Our target was a DUF2513 domain-containing protein from Lactobacillaceae, possibly just one domain of it. The site of interest was a patch of strands and loops bordered by helices, with a mix of aromatic, aliphatic and polar side chains.

Here is the target sequence: MKLNPDCIRDILLAVEDTSSYGKIISSFELYKSKSLSNYSENEILYHVRQLAWSKMLEQTDFYLDNSFSILDLSPQGHEFLNNIRSDDNWNKTKEFSGKLGSFAISTLQSVASSVMSISIQKYLGL

And here is the nanobody we started from: EVQLVESGGGVVQPGGSLRLSCAASGFTFSNYRLYWYRQAAGIERELIASIHPEGYQYYVDSVKGRFTISRDNSENTMYLQMNSLRAEDTGLYYCTAEQGMRVGNPSFPKDLYWGQGTLVTVSS

Structure prediction before any mutation:
């Protein structure tokens, strides 16, 4: 399945919104999330695996029935989400990652960090 | 010693009912996802039902509405109630218990246990 960068960001946002201290997030909760309603369960599962593999999710378990559980965003996941939360930064991140020919999570993360750095410099007049 | 033991298989006529049991020893079901698989002759094992610790249940379309999975954590036992049985339900029925696979470094060991199976034959 091709990586869908919008599904990646939407999952990170849904995990942040659903998380609460000491509670495991179930795949059932994410599949019923209104913000993820445009994605199939297979697309959500695929991207959750990619995010977990990329260390963006904390304590993620996968099961034989294609269900999963997530504790929270990792510190790296929070940082990545903060860099892509703004639609302006996100659109620039997708544009430049597309020009590099890759929507791999490592590419999105690197490009998003650079886009955010430039945005901060412009805001501060540096 | 960790064991899963299926029971309740047998010969039944089409339209009949059976109740399968899966008893665990050497570990406690309560935090495990539990599954029933079936294997017909010449076919790979297929997942037919699952029940999660929080109570969520899954059924493959071919058994939905006819089969019911349940668990009794106090008896360390899982059940499969099979109603309206058909000839195509004939096969070996296996139970499994799974803690899942943690993604990370180091790899989290997972527990995955299988029973030996109980035979269900649906024939006139």
């Amino acid at each position: 399945m091709k990586l869908n960068p919008d599904c990646i960001r939407d999952i990170l946002l849904a995990v942040e919104d659903t998380s609460s201290y000491g509670k495991i997030i179930s795949s059932f909760e994410l599949y019923k999330s209104k913000s993820l309603s445009n994605y199939s369960e297979n697309e959500i599962l695929y991207h959750v695996r990619q995010l977990a593999w990329s260390k963006m999710l904390e304590q993620t378990d996968f099961y034989l029935d294609n269900s999963f559980s997530i504790l929270d965003l990792s510190p790296q996941g929070h940082e990545f989400l903060n860099n892509i939360r703004s639609d302006d930064n996100w659109n620039k991140t997708k544009e430049f990652s597309g020009k590099l020919g890759s929507f791999a999570i490592s590419t999105l993360q690197s490009v998003a960090s650079s886009v955010m750095s430039i945005s901060i410099q412009k805001y501060l007049g540096l | 010693e960790v064991q899963l033991v299926e029971s309740g298989g047998g010969v039944v006529q089409p339209g009949g009912s059976l109740r399968l049991s899966c008893a665990a020893s050497g570990f406690t079901f309560s935090n495990y996802r539990l599954y029933w698989y079936r294997q017909a002759a010449g076919i790979e094992r297929e997942l037919i039902a699952s029940i999660h610790p929080e109570g969520y249940q899954y059924y493959v379309d071919s058994v939905k509405g006819r089969f019911t999975i349940s668990r009794d954590n106090s008896e360390n036992t899982m059940y499969l109630q099979m109603n309206s049985l058909r000839a195509e339900d004939t096969g070996l029925y296996y139970c499994t218990a799974e803690q899942g696979m943690r993604v990370g470094n180091p790899s989290f060991p997972k527990d995955l246990y299988w029973g030996q199976g109980t035979l269900v034959t649906v024939s006139s």

Numbering runs sequentially along each chain, without an antibody scheme. On the target, the site centred on the stretch from Gln59 to Ser69, with Ile24, Ser26, Phe28, Ala52 and Trp53 around it. Every structure and every effect on binding was a computational judgement, and none was measured. The starting nanobody, our first incumbent, could not be placed on the target with confidence.

The first design made two swaps, tyrosine 35 to phenylalanine in CDR1 and arginine 102 to leucine in CDR3. Neither old residue had known contacts. Predicted affinity was lower. The placement stayed uncertain, and the loss of a hydroxyl could not be separated from the loss of a charge.

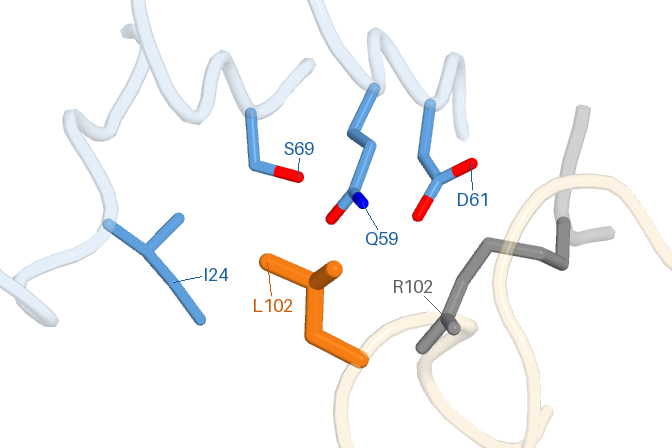
Arginine 102 to leucine near target Ile24, Gln59, Asp61 and Ser69, with the old binder laid onto the new pose, the old side chain gray, the new one orange and target residues blue. In every panel, a dashed line is a polar contact in that particular model; the text follows the consensus of the predictions, so the two can differ.

The next design changed glutamate 98 to leucine, replacing a CDR3 acid, whose partners were unknown, with a hydrophobic side chain. It ranked worse than the incumbent. No reliable pose emerged to explain why, though the result hinted that the carboxylate was useful.

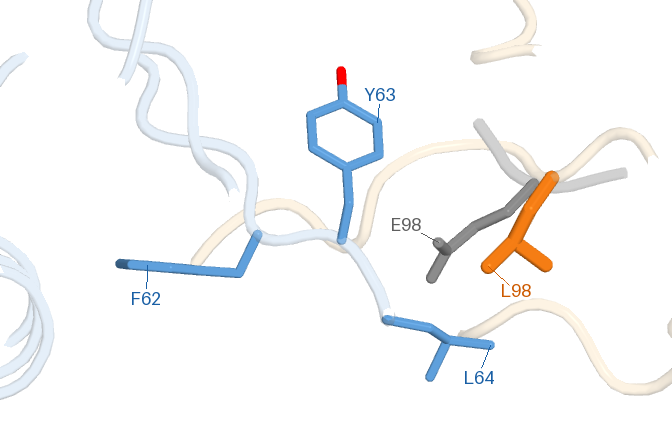
Glutamate 98 to leucine, beside target Phe62, Tyr63 and Leu64.

Then tyrosine 35 to phenylalanine was paired with a charge reversal, glutamate 98 to lysine, again with no established contacts to start from. The predicted effect was negative. The binding geometry remained unresolved, and either swap could have been responsible.

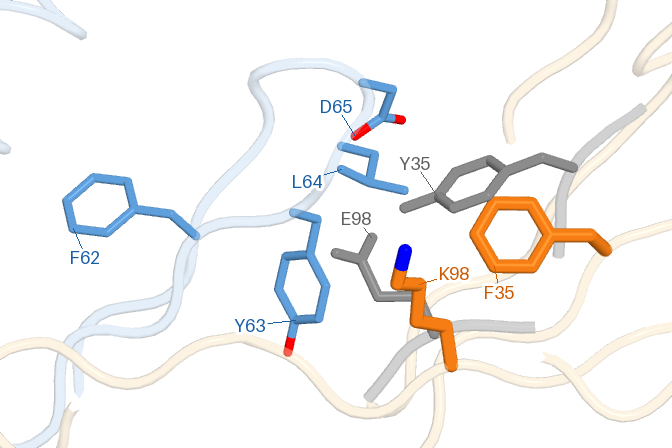
Glutamate 98 to lysine and tyrosine 35 to phenylalanine, with target Phe62 through Asp65.

In CDR2, tyrosine 56 to phenylalanine took the hydroxyl off a ring that had no assignable partner. This design ranked about level with the incumbent, which stayed. The new ring lay against target Phe28, but that aromatic pairing brought no evident advantage.

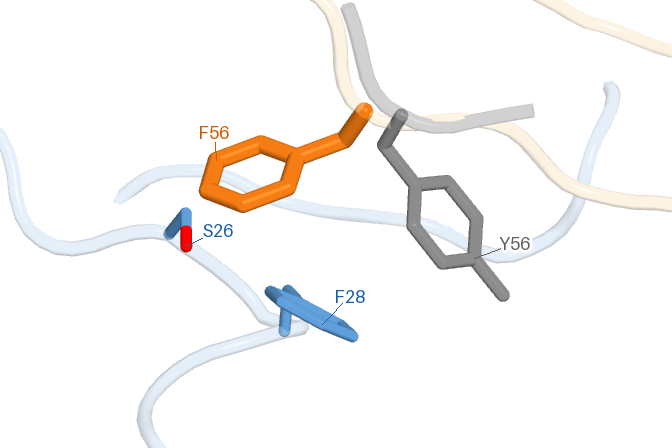
Tyrosine 56 to phenylalanine, near target Ser26 and Phe28.

Another design combined histidine 52 to threonine in CDR2 with arginine 102 to asparagine. What the old side chains touched was unknown. Predicted affinity came out lower. With these smaller polar residues the nanobody still had no dependable placement, so contacts offered no explanation.

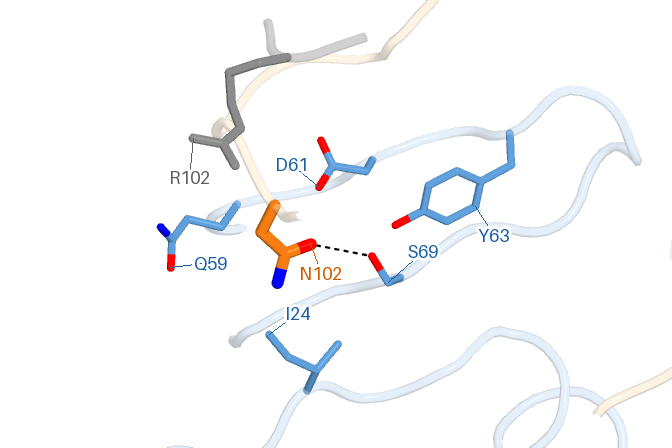
Arginine 102 to asparagine near target Gln59, Asp61 and Tyr63, with the old binder overlaid on the new pose.

Serine 50 to asparagine, also in CDR2, came together with arginine 102 to alanine, on the same unplaced starting nanobody. The pair ranked worse, and its pose was uncertain too. Every design that removed Arg102 had now lost ground. That suggested the arginine mattered, although it was never swapped alone.

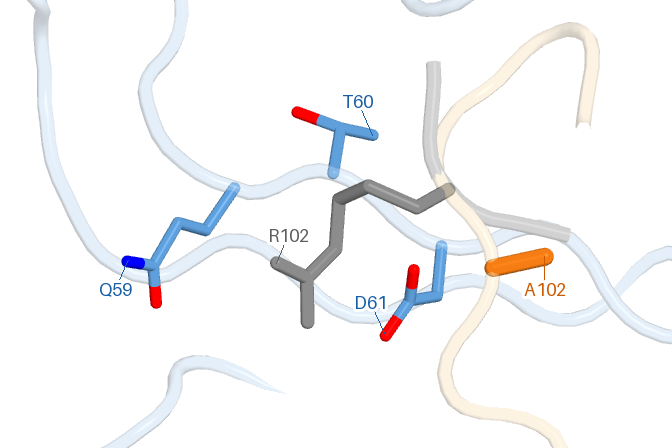
Arginine 102 to alanine, beside target Gln59, Thr60 and Asp61.

Next, glutamate 54 to serine exchanged a CDR2 acid with no defined contacts for a small, neutral side chain. Predicted affinity was higher, and this design became the incumbent. The nanobody could now be placed, with Ser54 resting against target Ile24 and Ser26. Plausibly serine fitted where a longer, charged side chain was hard to accommodate.

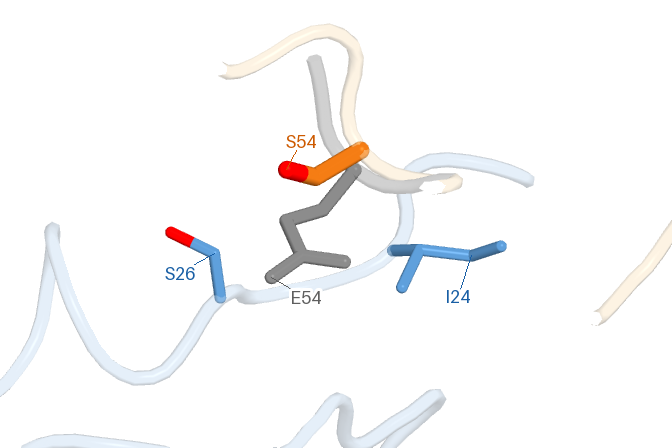
Glutamate 54 to serine near target Ile24 and Ser26, with the old binder superposed on the new pose.

On that background came glycine 100 to methionine in CDR3. The glycine had only grazed target Asp61, Phe62 and Tyr63. The predicted effect was strongly negative, and the nanobody lost its well-defined placement. Glycine has no side chain and allows unusual backbone angles, so methionine probably either crowded the target strand or distorted the loop lying along it.

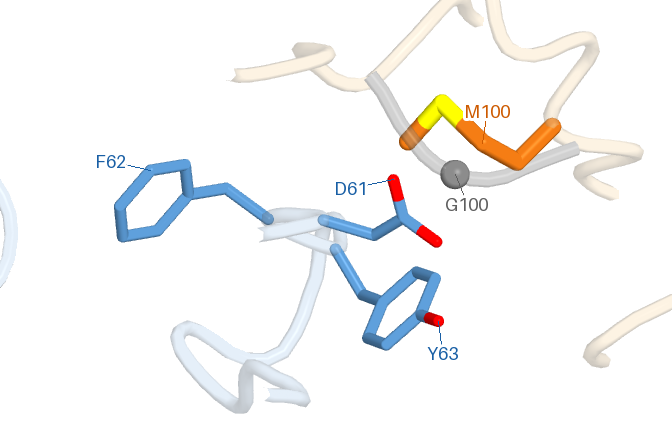
Glycine 100 to methionine, alongside target Asp61, Phe62 and Tyr63.

In CDR1, arginine 33 to lysine kept a positive charge while changing its shape. The arginine had leaned on target Tyr63, formed a salt bridge with Asp65 and hydrogen-bonded to Ser67. The design ranked better and took over as incumbent. Lys33 kept the Tyr63 contact and the salt bridge but gave up the hydrogen bond, while the binder's His52 shifted from target Ser67 to Ser69. That bond was apparently dispensable, and the slimmer lysine may have let neighbouring residues settle more comfortably.

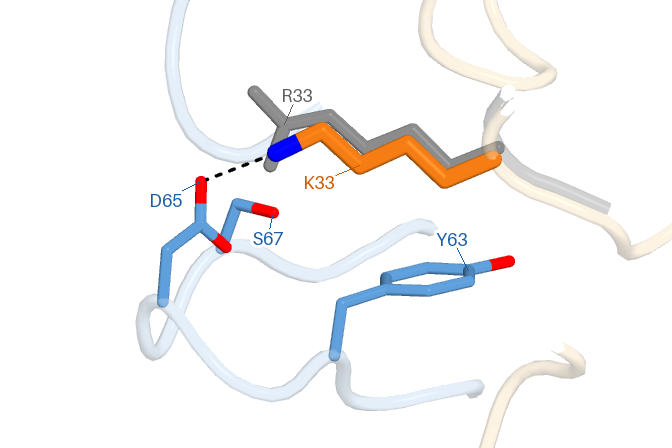
Arginine 33 to lysine, with target Tyr63, Asp65 and Ser67.

Tyrosine 56 to histidine followed, at a position where the tyrosine sat against target Phe28. The predicted effect was positive, and the swap was carried forward. His56 met the same Phe28, so the contacts alone did not explain the gain. Since phenylalanine had made little difference on the starting background, the smaller size or polarity of histidine may have suited this spot.

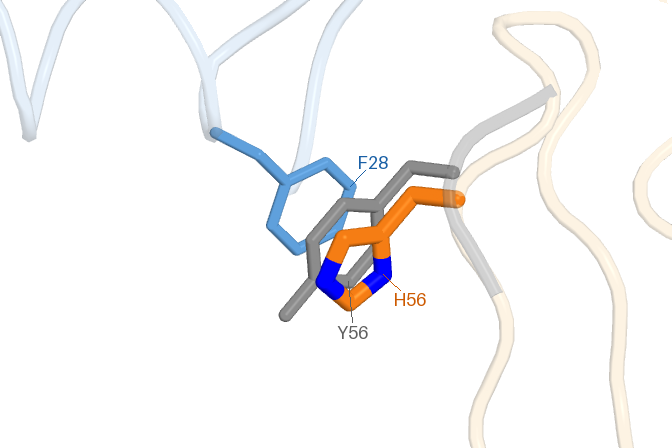
Tyrosine 56 to histidine, next to target Phe28.

The following design changed glutamate 98 to valine. In the incumbent, this glutamate lay against target Tyr63 and Leu64 and hydrogen-bonded to the backbone of Leu64. Predicted affinity was lower. Valine merely brushed Tyr63, and a new contact between binder Val103 and target Thr60 did not compensate. A carboxylate can accept a hydrogen bond from a backbone amide, which the side chains of valine, leucine and lysine cannot, so losing that bond was a plausible reason for all the results at this position.

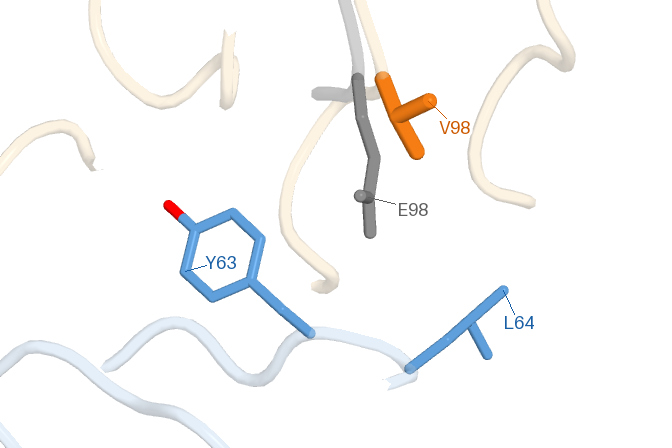
Glutamate 98 to valine, beside target Tyr63 and Leu64.

Further along CDR3, lysine 110 to arginine altered a residue that had no lasting contact with the target. Predicted affinity was essentially unchanged, and the incumbent stayed. The arginine did reach target Leu64, but that extra touch seemed to be worth little by itself.

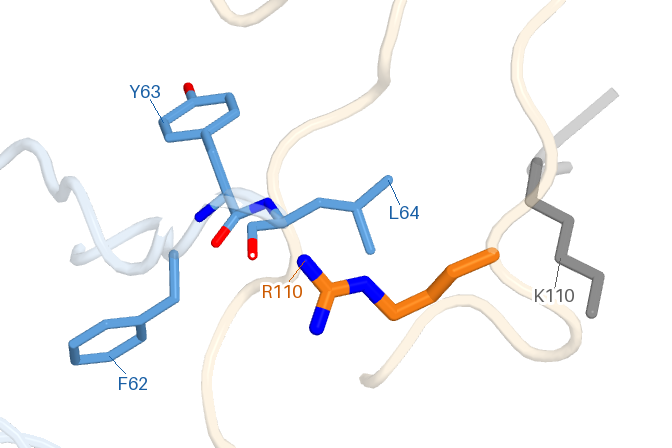
Lysine 110 to arginine, near target Phe62, Tyr63 and Leu64.

Phenylalanine 108 to tyrosine added a hydroxyl to a CDR3 ring that did not consistently touch the target. The design ranked about the same and was not kept. Tyrosine found no stable partner either, as one might expect away from the interface.

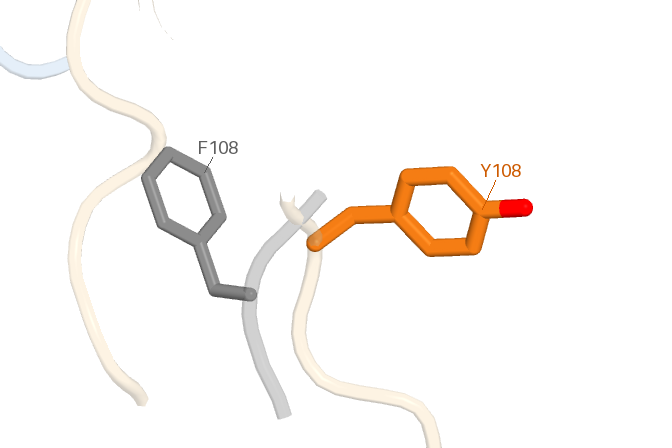
Phenylalanine 108 to tyrosine, with no target residue close enough to draw.

Then asparagine 105 to aspartate was combined with lysine 110 to arginine. Neither of the old CDR3 residues had a persistent target contact. Predicted affinity was higher, and both swaps entered the incumbent. Arg110 again lay against target Leu64, while Asp105 had no regular partner on the target. Because the arginine alone had been neutral, the gain seemed to need the aspartate, by itself or in combination. It might have influenced the loop's shape or charge balance, but the contacts did not show how.

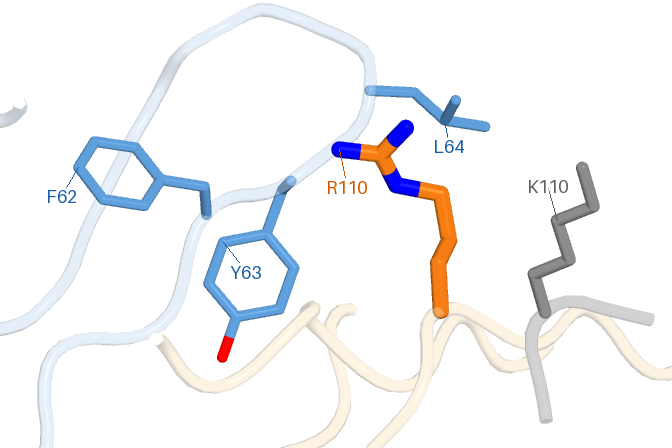
Lysine 110 to arginine near target Phe62, Tyr63 and Leu64, with the old binder laid over the new pose.

Arginine 110 to isoleucine put a branched hydrocarbon where the arginine had been touching target Leu64. The predicted effect was neutral, so the arginine was retained. Isoleucine contacted both Tyr63 and Leu64, and binder Met101 gained a contact with target Phe62. Evidently a positive charge was not essential here, and more hydrophobic contact gave no net benefit.

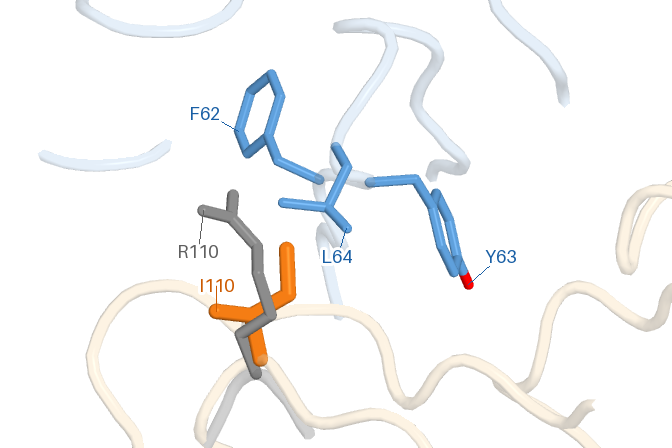
Arginine 110 to isoleucine, with target Phe62, Tyr63 and Leu64.

Back in CDR1, asparagine 31 to aspartate changed a residue that hydrogen-bonded through its backbone to target Tyr63. This design ranked alongside the incumbent and did not replace it. The bond survived, presumably because it did not depend on the side chain. The new carboxylate sat near the like-charged target Asp61, with no clear net cost.

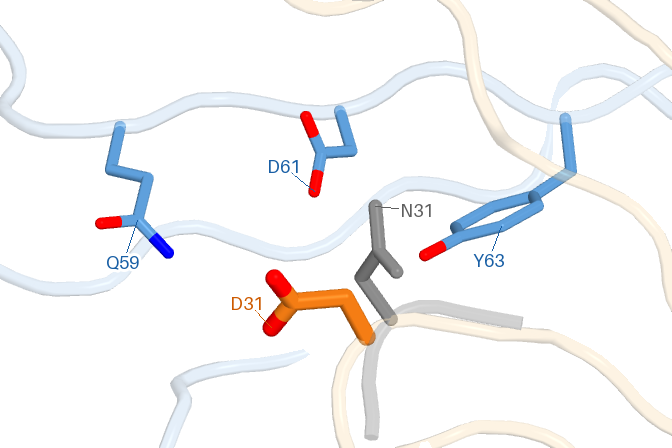
Asparagine 31 to aspartate, near target Gln59, Asp61 and Tyr63.

The best design overall therefore carried arginine 33 to lysine, glutamate 54 to serine, tyrosine 56 to histidine, asparagine 105 to aspartate and lysine 110 to arginine. It ranked far better than the start, and its interface was predicted with confidence.

This was its sequence: EVQLVESGGGVVQPGGSLRLSCAASGFTFSNYKLYWYRQAAGIERELIASIHPSGHQYYVDSVKGRFTISRDNSENTMYLQMNSLRAEDTGLYYCTAEQGMRVGDPSFPRDLYWGQGTLVTVSS

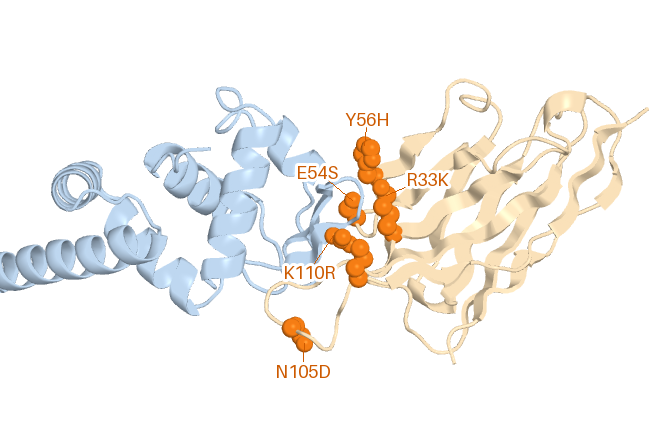
The whole final complex, with the target pale blue, the binder pale orange and the side chains that differ from the start as orange spheres.

So what did this target want from a binder? The predictions favored a CDR3 running along the target strand, backbone bonded to backbone, with Met101 pairing with target Phe62 and Val103 with target Thr60. The hydrophobic side chain of Val103 nestled against target Ala52, Trp53 and Phe62, while Arg102 lay along target Gln59 and formed a salt bridge with Asp61. In that loop they also favored glycine at 100, and glutamate at 98 to reach the backbone of target Leu64.

Target Tyr63 was a hub, met by binder Asn31, Lys33, Pro53 and Glu98, and lysine was preferred to arginine at 33, opposite target Asp65. In CDR2, the predictions favored a small, neutral serine at 54 beside target Ile24, and histidine at 56, which joined His52 against target Phe28. Asp105 with Arg110 was favored for less clear reasons, while positions 31, 108 and 110 tolerated the single swaps tried. What the predictions argued against was bulk at 100, a long acid at 54, losing the carboxylate at 98 and, more tentatively, giving up Arg102.